Designing a minibinder against elongation factor 1-beta

Let's begin with the surface our binder covers. It lies on elongation factor 1-beta from Candidatus Altarchaeota, where several strands and their neighboring loops present acidic side chains, a hydrophobic patch and some exposed backbone.

Here is the target: MSDWNVVAYMKIMPEDVETPLDPIKERIKKLPKEVCELHSMEEKPIAFGLKALEARLLFNDKKGGMEDIQQQIQSWEGVAEVEVADLNRL

And here is our starting binder, a helical protein of 93 residues: DNLAGLSPRERRRRIRVERTLEKLRVLVIRTIEQAEQFEEKSKEDNERFLKDIKGDAKDVEKLVKKEPGDRHVQKDFKFLLRVFEILEDAIAQ

None of these binders has been made or tested, so every structure and binding effect is a prediction. The binder meets the target with its first and third helices. Swaps are always in the binder, and we compare each design with the best so far, which I call the parent sequence.

Our first design is E33Q+F79L+I86W. Glu33, on the first helix, sits near the like-charged target Glu83. On the third, Phe79 rests against target Met13, Glu15, Leu50 and Ala80, and Ile86 against Phe48. The predicted bottom line is poorer binding. No reliable bound arrangement emerges, so we have no new contacts to explain it.

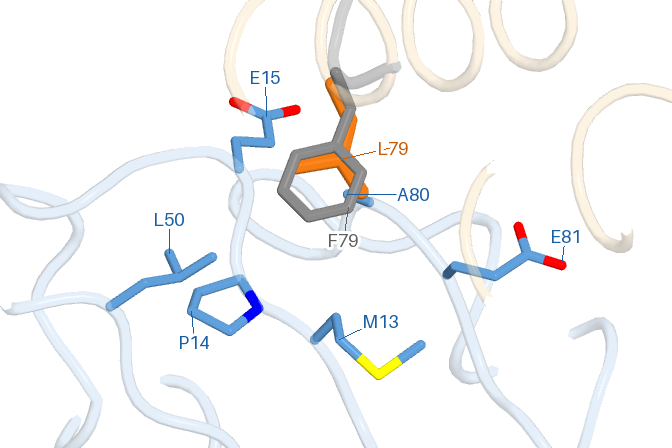
F79L is overlaid on the parent pose near target Met13, Glu15, Leu50 and Ala80, with the old side chain gray, the new one orange and target residues blue. These views use one predicted model apiece and draw its polar contacts as dashes; a bond that most other predictions lack is treated as absent in the text.

Next is E33H+K75M+A90W. Along with Glu33, this changes two third-helix residues: Lys75, which hydrogen-bonds to the backbone of target Gln74, Trp76 and Val79, and Ala90, which touches target Phe48. The modeling suggests that these swaps loosen binding. The binder's placement is uncertain, though methionine could not supply lysine's hydrogen bonds.

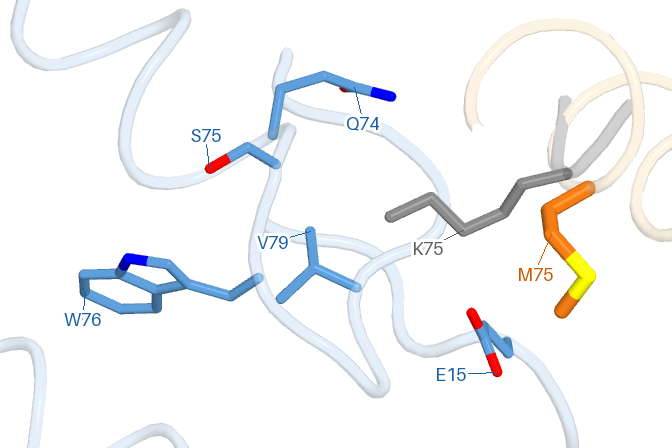
K75M is overlaid on the parent pose near target Gln74, Trp76 and Val79.

In A35G+K75R+D76N, first-helix Ala35 starts out grazing target Ile46 and Ala47. Lys75 holds the target backbone, while Asp76 hydrogen-bonds to target Gln74 and lies near Glu81. On this prediction, binding would be weaker. There is no dependable pose, but glycine may destabilize the helix, and arginine may fit lysine's site badly.

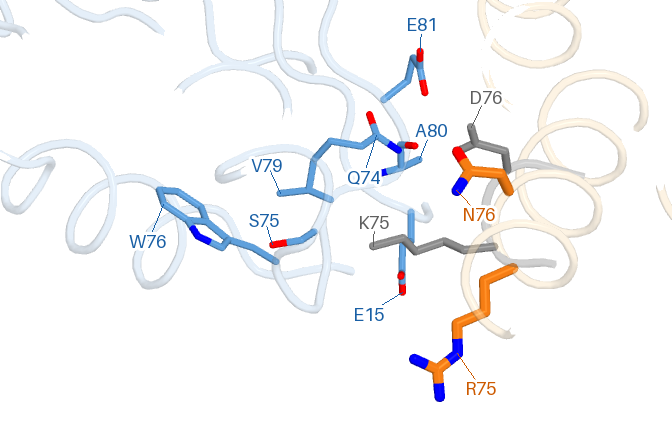
K75R+D76N is overlaid on the parent pose near target Gln74, Trp76, Val79 and Glu81.

Now take I29R+H72Y+F79N. First-helix Ile29 leans on target Glu83, third-helix His72 has no lasting contact, and Phe79 covers the patch around target Met13. The computed result is poorer binding. Again the pose is unresolved, although a small polar asparagine seems an unlikely substitute for an aromatic ring.

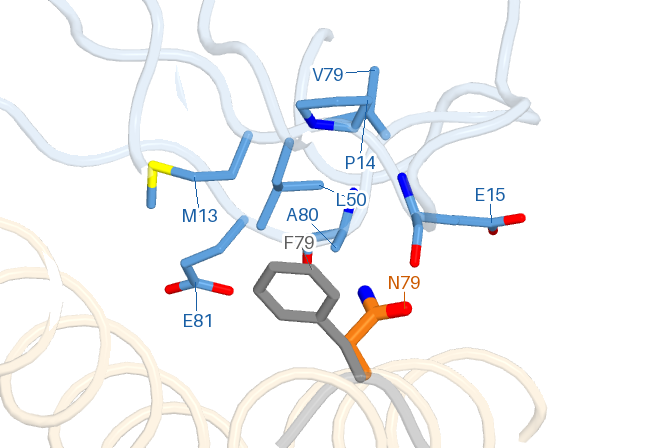
F79N is overlaid on the parent pose near target Met13, Glu15, Leu50 and Ala80.

R25P+I29K+A35M lies entirely on the first helix. Arg25 forms a salt bridge with target Glu81, Ile29 touches target Glu83, and Ala35 only brushes the surface. The modeled complex suggests that this design tightens binding greatly, and it becomes the parent sequence. Lys29 now makes a salt bridge with target Glu83, and Met35 reaches target Phe48, while Pro25 hardly meets Glu81. The new charge pair and hydrophobic packing probably outweigh the lost bridge, though we cannot separate their shares.

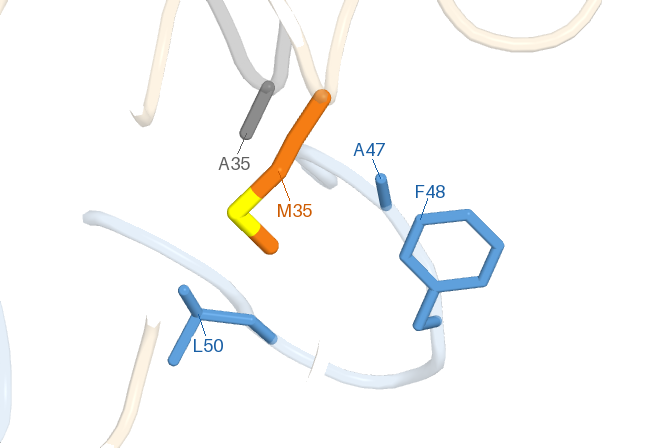
A35M appears beside target Ala47, Phe48 and Leu50.

Staying on that helix, consider K29G+E36R+F38N. Lys29 pairs with target Glu83, Glu36 pairs with target Lys11 and touches Ile46, and Phe38 lies against target Phe48. Binding is predicted to be far weaker. We get no trustworthy pose, but these swaps remove the chemistry behind both charge pairing and aromatic packing.

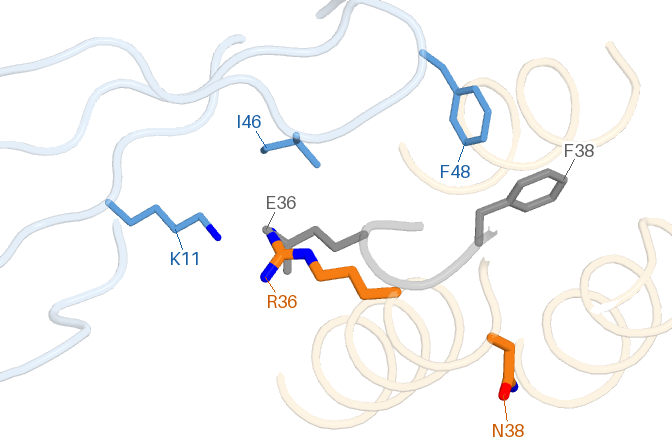
E36R+F38N is overlaid on the parent pose near target Lys11, Ile46 and Phe48.

V28K+F38L+K75Q changes first-helix Val28, which touches target Glu81, together with Phe38 at target Phe48 and the backbone-binding Lys75. The bottom line is much poorer predicted binding. Without a settled pose, I can only suggest that losing the ring or lysine's charged tip is costly.

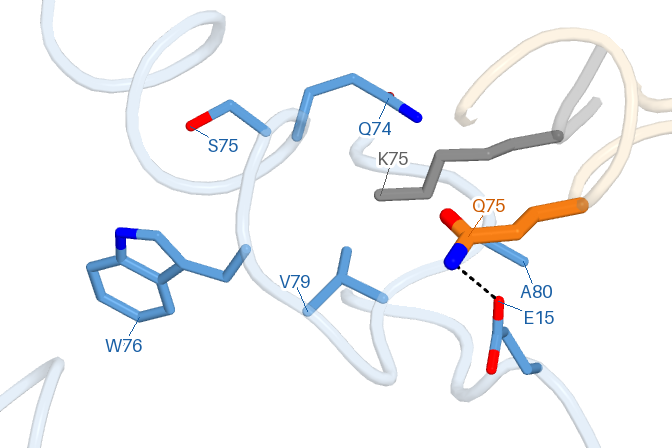
K75Q appears beside target Gln74, Trp76 and Val79.

Then comes K75Q+D76V+A90V. In the parent sequence, Lys75 grips the target backbone, Asp76 presses against the like-charged target Glu81, and Ala90 meets target Phe48. The modeled complex suggests much looser binding. Gln75 hydrogen-bonds to target Glu15 and the backbone of Trp76 and Val79, but loses Gln74. Val76 makes scant contact, and Val90 stays on Phe48. Elsewhere, some contacts form, but Met35 leaves target Phe48 and Glu36 loses its salt bridge. A neutral amide may hold backbone carbonyls less well than lysine does.

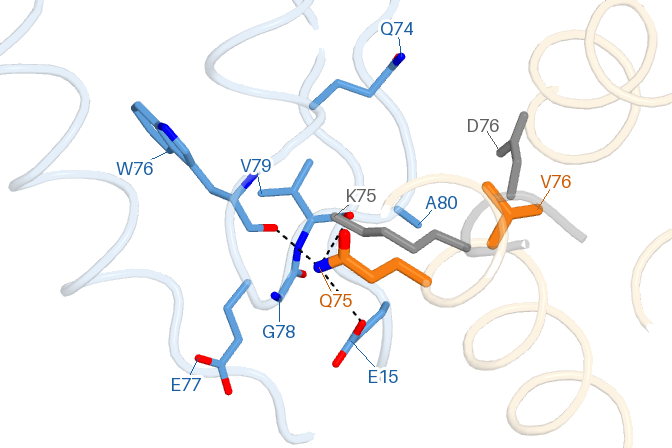
K75Q+D76V appears beside target Glu15, Gln74, Trp76 and Val79.

In D1S+P25R+D76L, we change Asp1, a loop residue with no stable contact, and two neighbors of target Glu81: the lightly touching Pro25 and the acidic Asp76. On this prediction, binding would be far stronger, and this becomes the parent sequence. Arg25 regains its salt bridge to Glu81, Leu76 packs against that same glutamate, and binder His72 hydrogen-bonds to it, although Val28 loses contact. Ser1 just grazes target Glu67. Restored charge pairing, relief of repulsion and removal of a helical proline could all contribute.

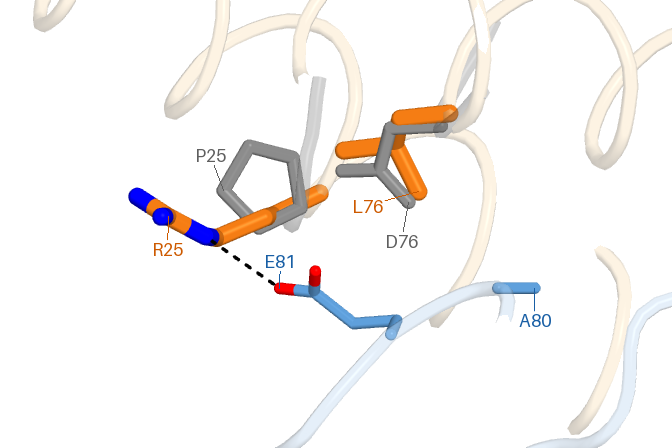
P25R+D76L appears beside target Ala80 and Glu81.

Next we have K29R+L76K+F79L. Lys29 pairs with target Glu83, Leu76 touches target Glu81, and Phe79 spans target Met13, Glu15 and Ala80. The predicted result is much poorer binding. Arg29 keeps the bridge and Lys76 still touches Glu81, but His72 loses its hydrogen bond, and Leu79 reaches only Ala80. Reduced packing at position 79 is a plausible cause, consistent with both earlier designs that replace this ring.

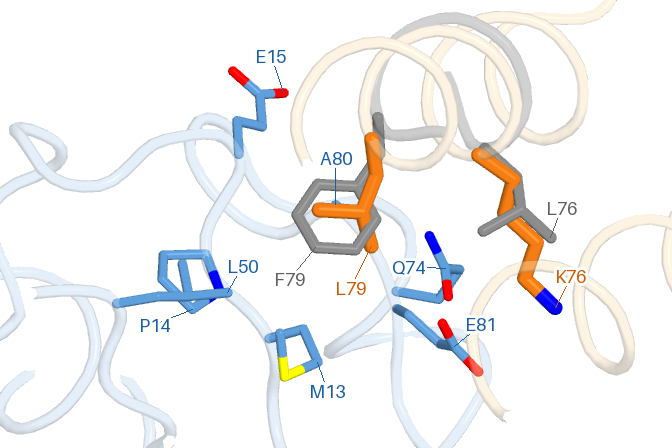
L76K+F79L appears beside target Met13, Glu15, Ala80 and Glu81.

T31V+M35L+A90P changes first-helix Thr31, which has no regular partner, Met35, which contacts target Ala47 and Phe48, and Ala90, also against Phe48. The model suggests that this loosens binding. Leu35 touches target Ile46, Ala47 and Phe48, Pro90 keeps its contact, and Val31 gains none, while Glu36 loses target Ile46. Proline may strain the third helix, though the contacts leave the cause open.

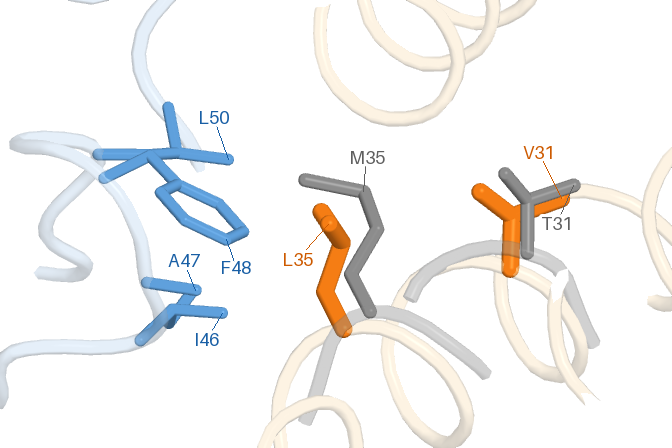
T31V+M35L is shown with target Ile46, Ala47 and Phe48.

M35L+E36Q+P68K again replaces Met35, along with Glu36, which rests on target Ile46, and Pro68, a loop residue with no steady contact. On this prediction, binding would be about the same, so we keep the parent sequence. Leu35 retains target Phe48, and Gln36 retains Ile46. That suggests the charge at position 36 is dispensable here.

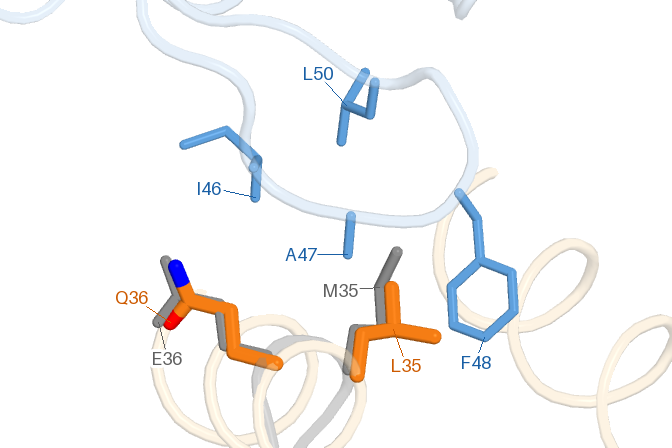
M35L+E36Q appears beside target Ile46, Ala47 and Phe48.

Now consider I32Y+M35L+F38M. First-helix Ile32 skims target Met13, Ile46 and Leu50, while Met35 and Phe38 share target Phe48. The computed bottom line is far poorer binding. Yet Tyr32 packs against Met13 and Ile46, and both Leu35 and Met38 touch Phe48, so the contacts alone do not explain it. Since leucine seems tolerated at 35, I suspect the bulky tyrosine or the lost ring at 38.

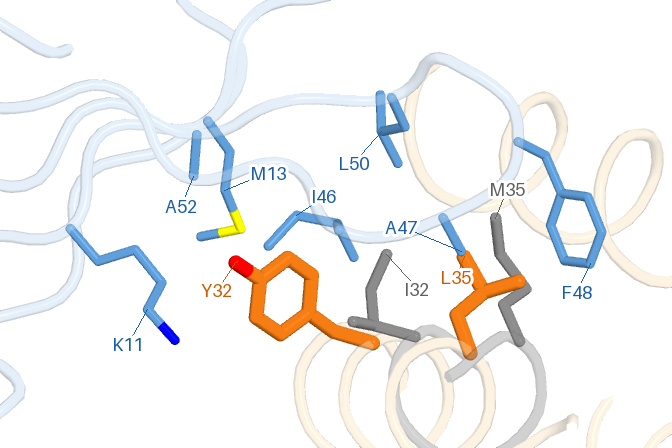
I32Y+M35L appears beside target Met13, Ile46 and Phe48.

E18R+T20V+M35L changes Glu18 and Thr20, first-helix residues without persistent contacts, plus Met35 at target Ala47 and Phe48. The modeled complex suggests essentially unchanged binding, and the parent sequence stays. Arg18 and Val20 find no steady partner, while Leu35 meets Phe48. Apparently either hydrophobic side chain serves at 35.

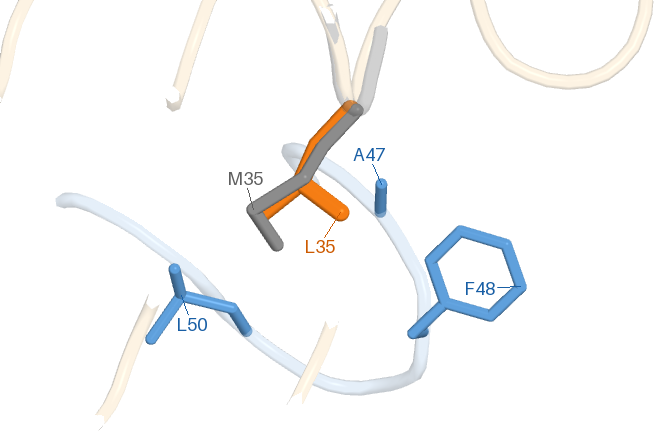
M35L appears beside target Ala47, Phe48 and Leu50.

With R25H+K75G+A90S, we return to Arg25 at target Glu81, Lys75 at the target backbone, and Ala90 at target Phe48. Binding is predicted to be much weaker. His25 offers Glu81 a hydrogen bond and packing in place of a salt bridge, Ser90 still touches Phe48, and Gly75 holds on to nothing. The lost backbone hydrogen bonds probably matter, since every design that replaces Lys75 fares worse, albeit always alongside other swaps.

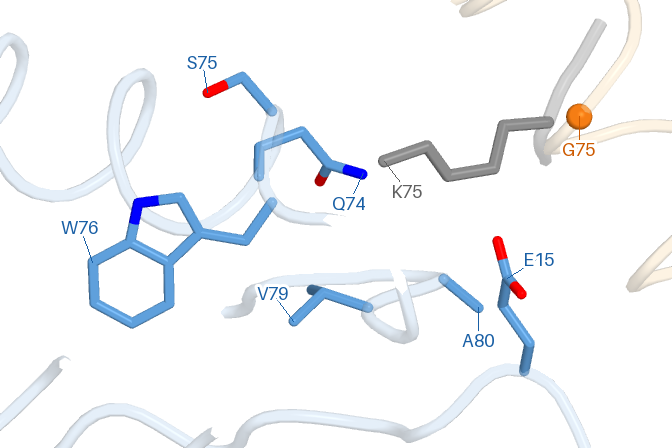
K75G appears beside target Gln74, Trp76 and Val79.

A4E+R30K+E61K involves Ala4 in a loop, Arg30 on the first helix and Glu61 on the second, none in sustained contact with the target. The predicted bottom line is binding more or less unaffected, and we keep the parent sequence. The new side chains also lack lasting contacts, which probably explains why even a charge reversal is tolerated.

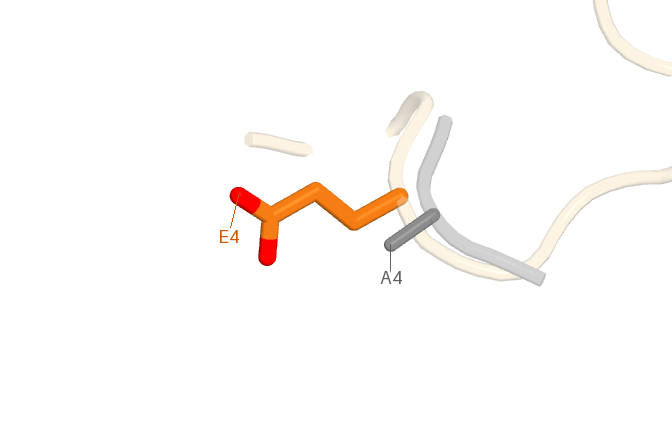
A4E is shown with no target residue close enough to draw.

F38M+R82E+A90M changes Phe38 and Ala90, both against target Phe48, and third-helix Arg82, which forms a salt bridge with target Asp16. The modeled complex suggests far looser binding. Glu82 still touches Asp16, but now acid faces acid. Met90 reaches target Ala47 and Phe48, and Ile86 gains target Leu50. However, Met38 and Met35 both lose Phe48, and Glu36 loses target Ile46. Repulsion and disturbed packing are both likely contributors.

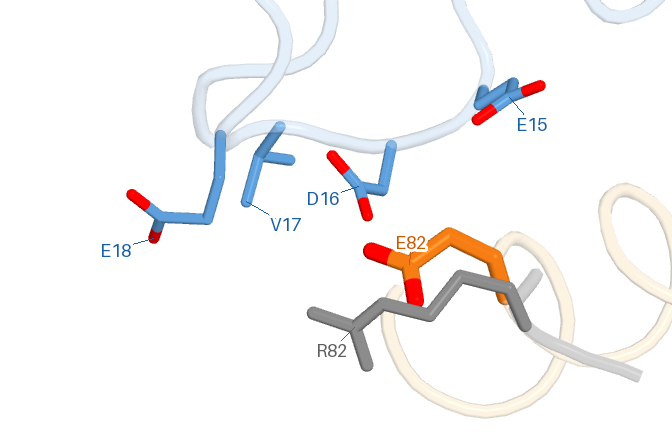
R82E appears beside target Glu15, Asp16, Val17 and Glu18.

So the best design overall is the one produced by D1S+P25R+D76L. With Arg25 restored, it differs from the start by D1S+I29K+A35M+D76L. Its predicted binding is far better than the start's, and its interface is modeled with confidence.

Here is its sequence: SNLAGLSPRERRRRIRVERTLEKLRVLVKRTIEQMEQFEEKSKEDNERFLKDIKGDAKDVEKLVKKEPGDRHVQKLFKFLLRVFEILEDAIAQ

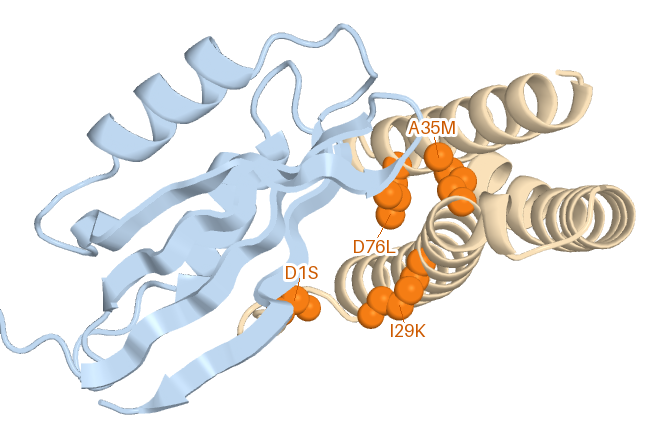
The whole final complex is shown with the target pale blue, the binder pale orange and the side chains that differ from the start as orange spheres.

What, then, does this target want? Because the swaps come in groups, the lesson for any single position is an inference. The predictions favor positive side chains facing the target's acids: Arg25 at Glu81, Lys29 at Glu83 and Arg82 at Asp16. Around target Glu81, they also favor a hydrogen bond from His72 and an uncharged leucine at binder position 76. They favor lysine at 75 for the backbone of target Gln74, Trp76 and Val79.

For packing, the predictions favor the ring of Phe79 across target Met13, Glu15 and Ala80, and a hydrophobic cluster around target Phe48, built from binder Phe38, Ile86, Ala90 and methionine or leucine at 35. Either glutamate or glutamine at 36 can rest on target Ile46, and several positions outside the interface appear free to vary. The models argue against placing acids opposite the target's acids, replacing Lys75, giving up the rings at 38 and 79, and, more tentatively, putting glycine or proline into the contacting helices.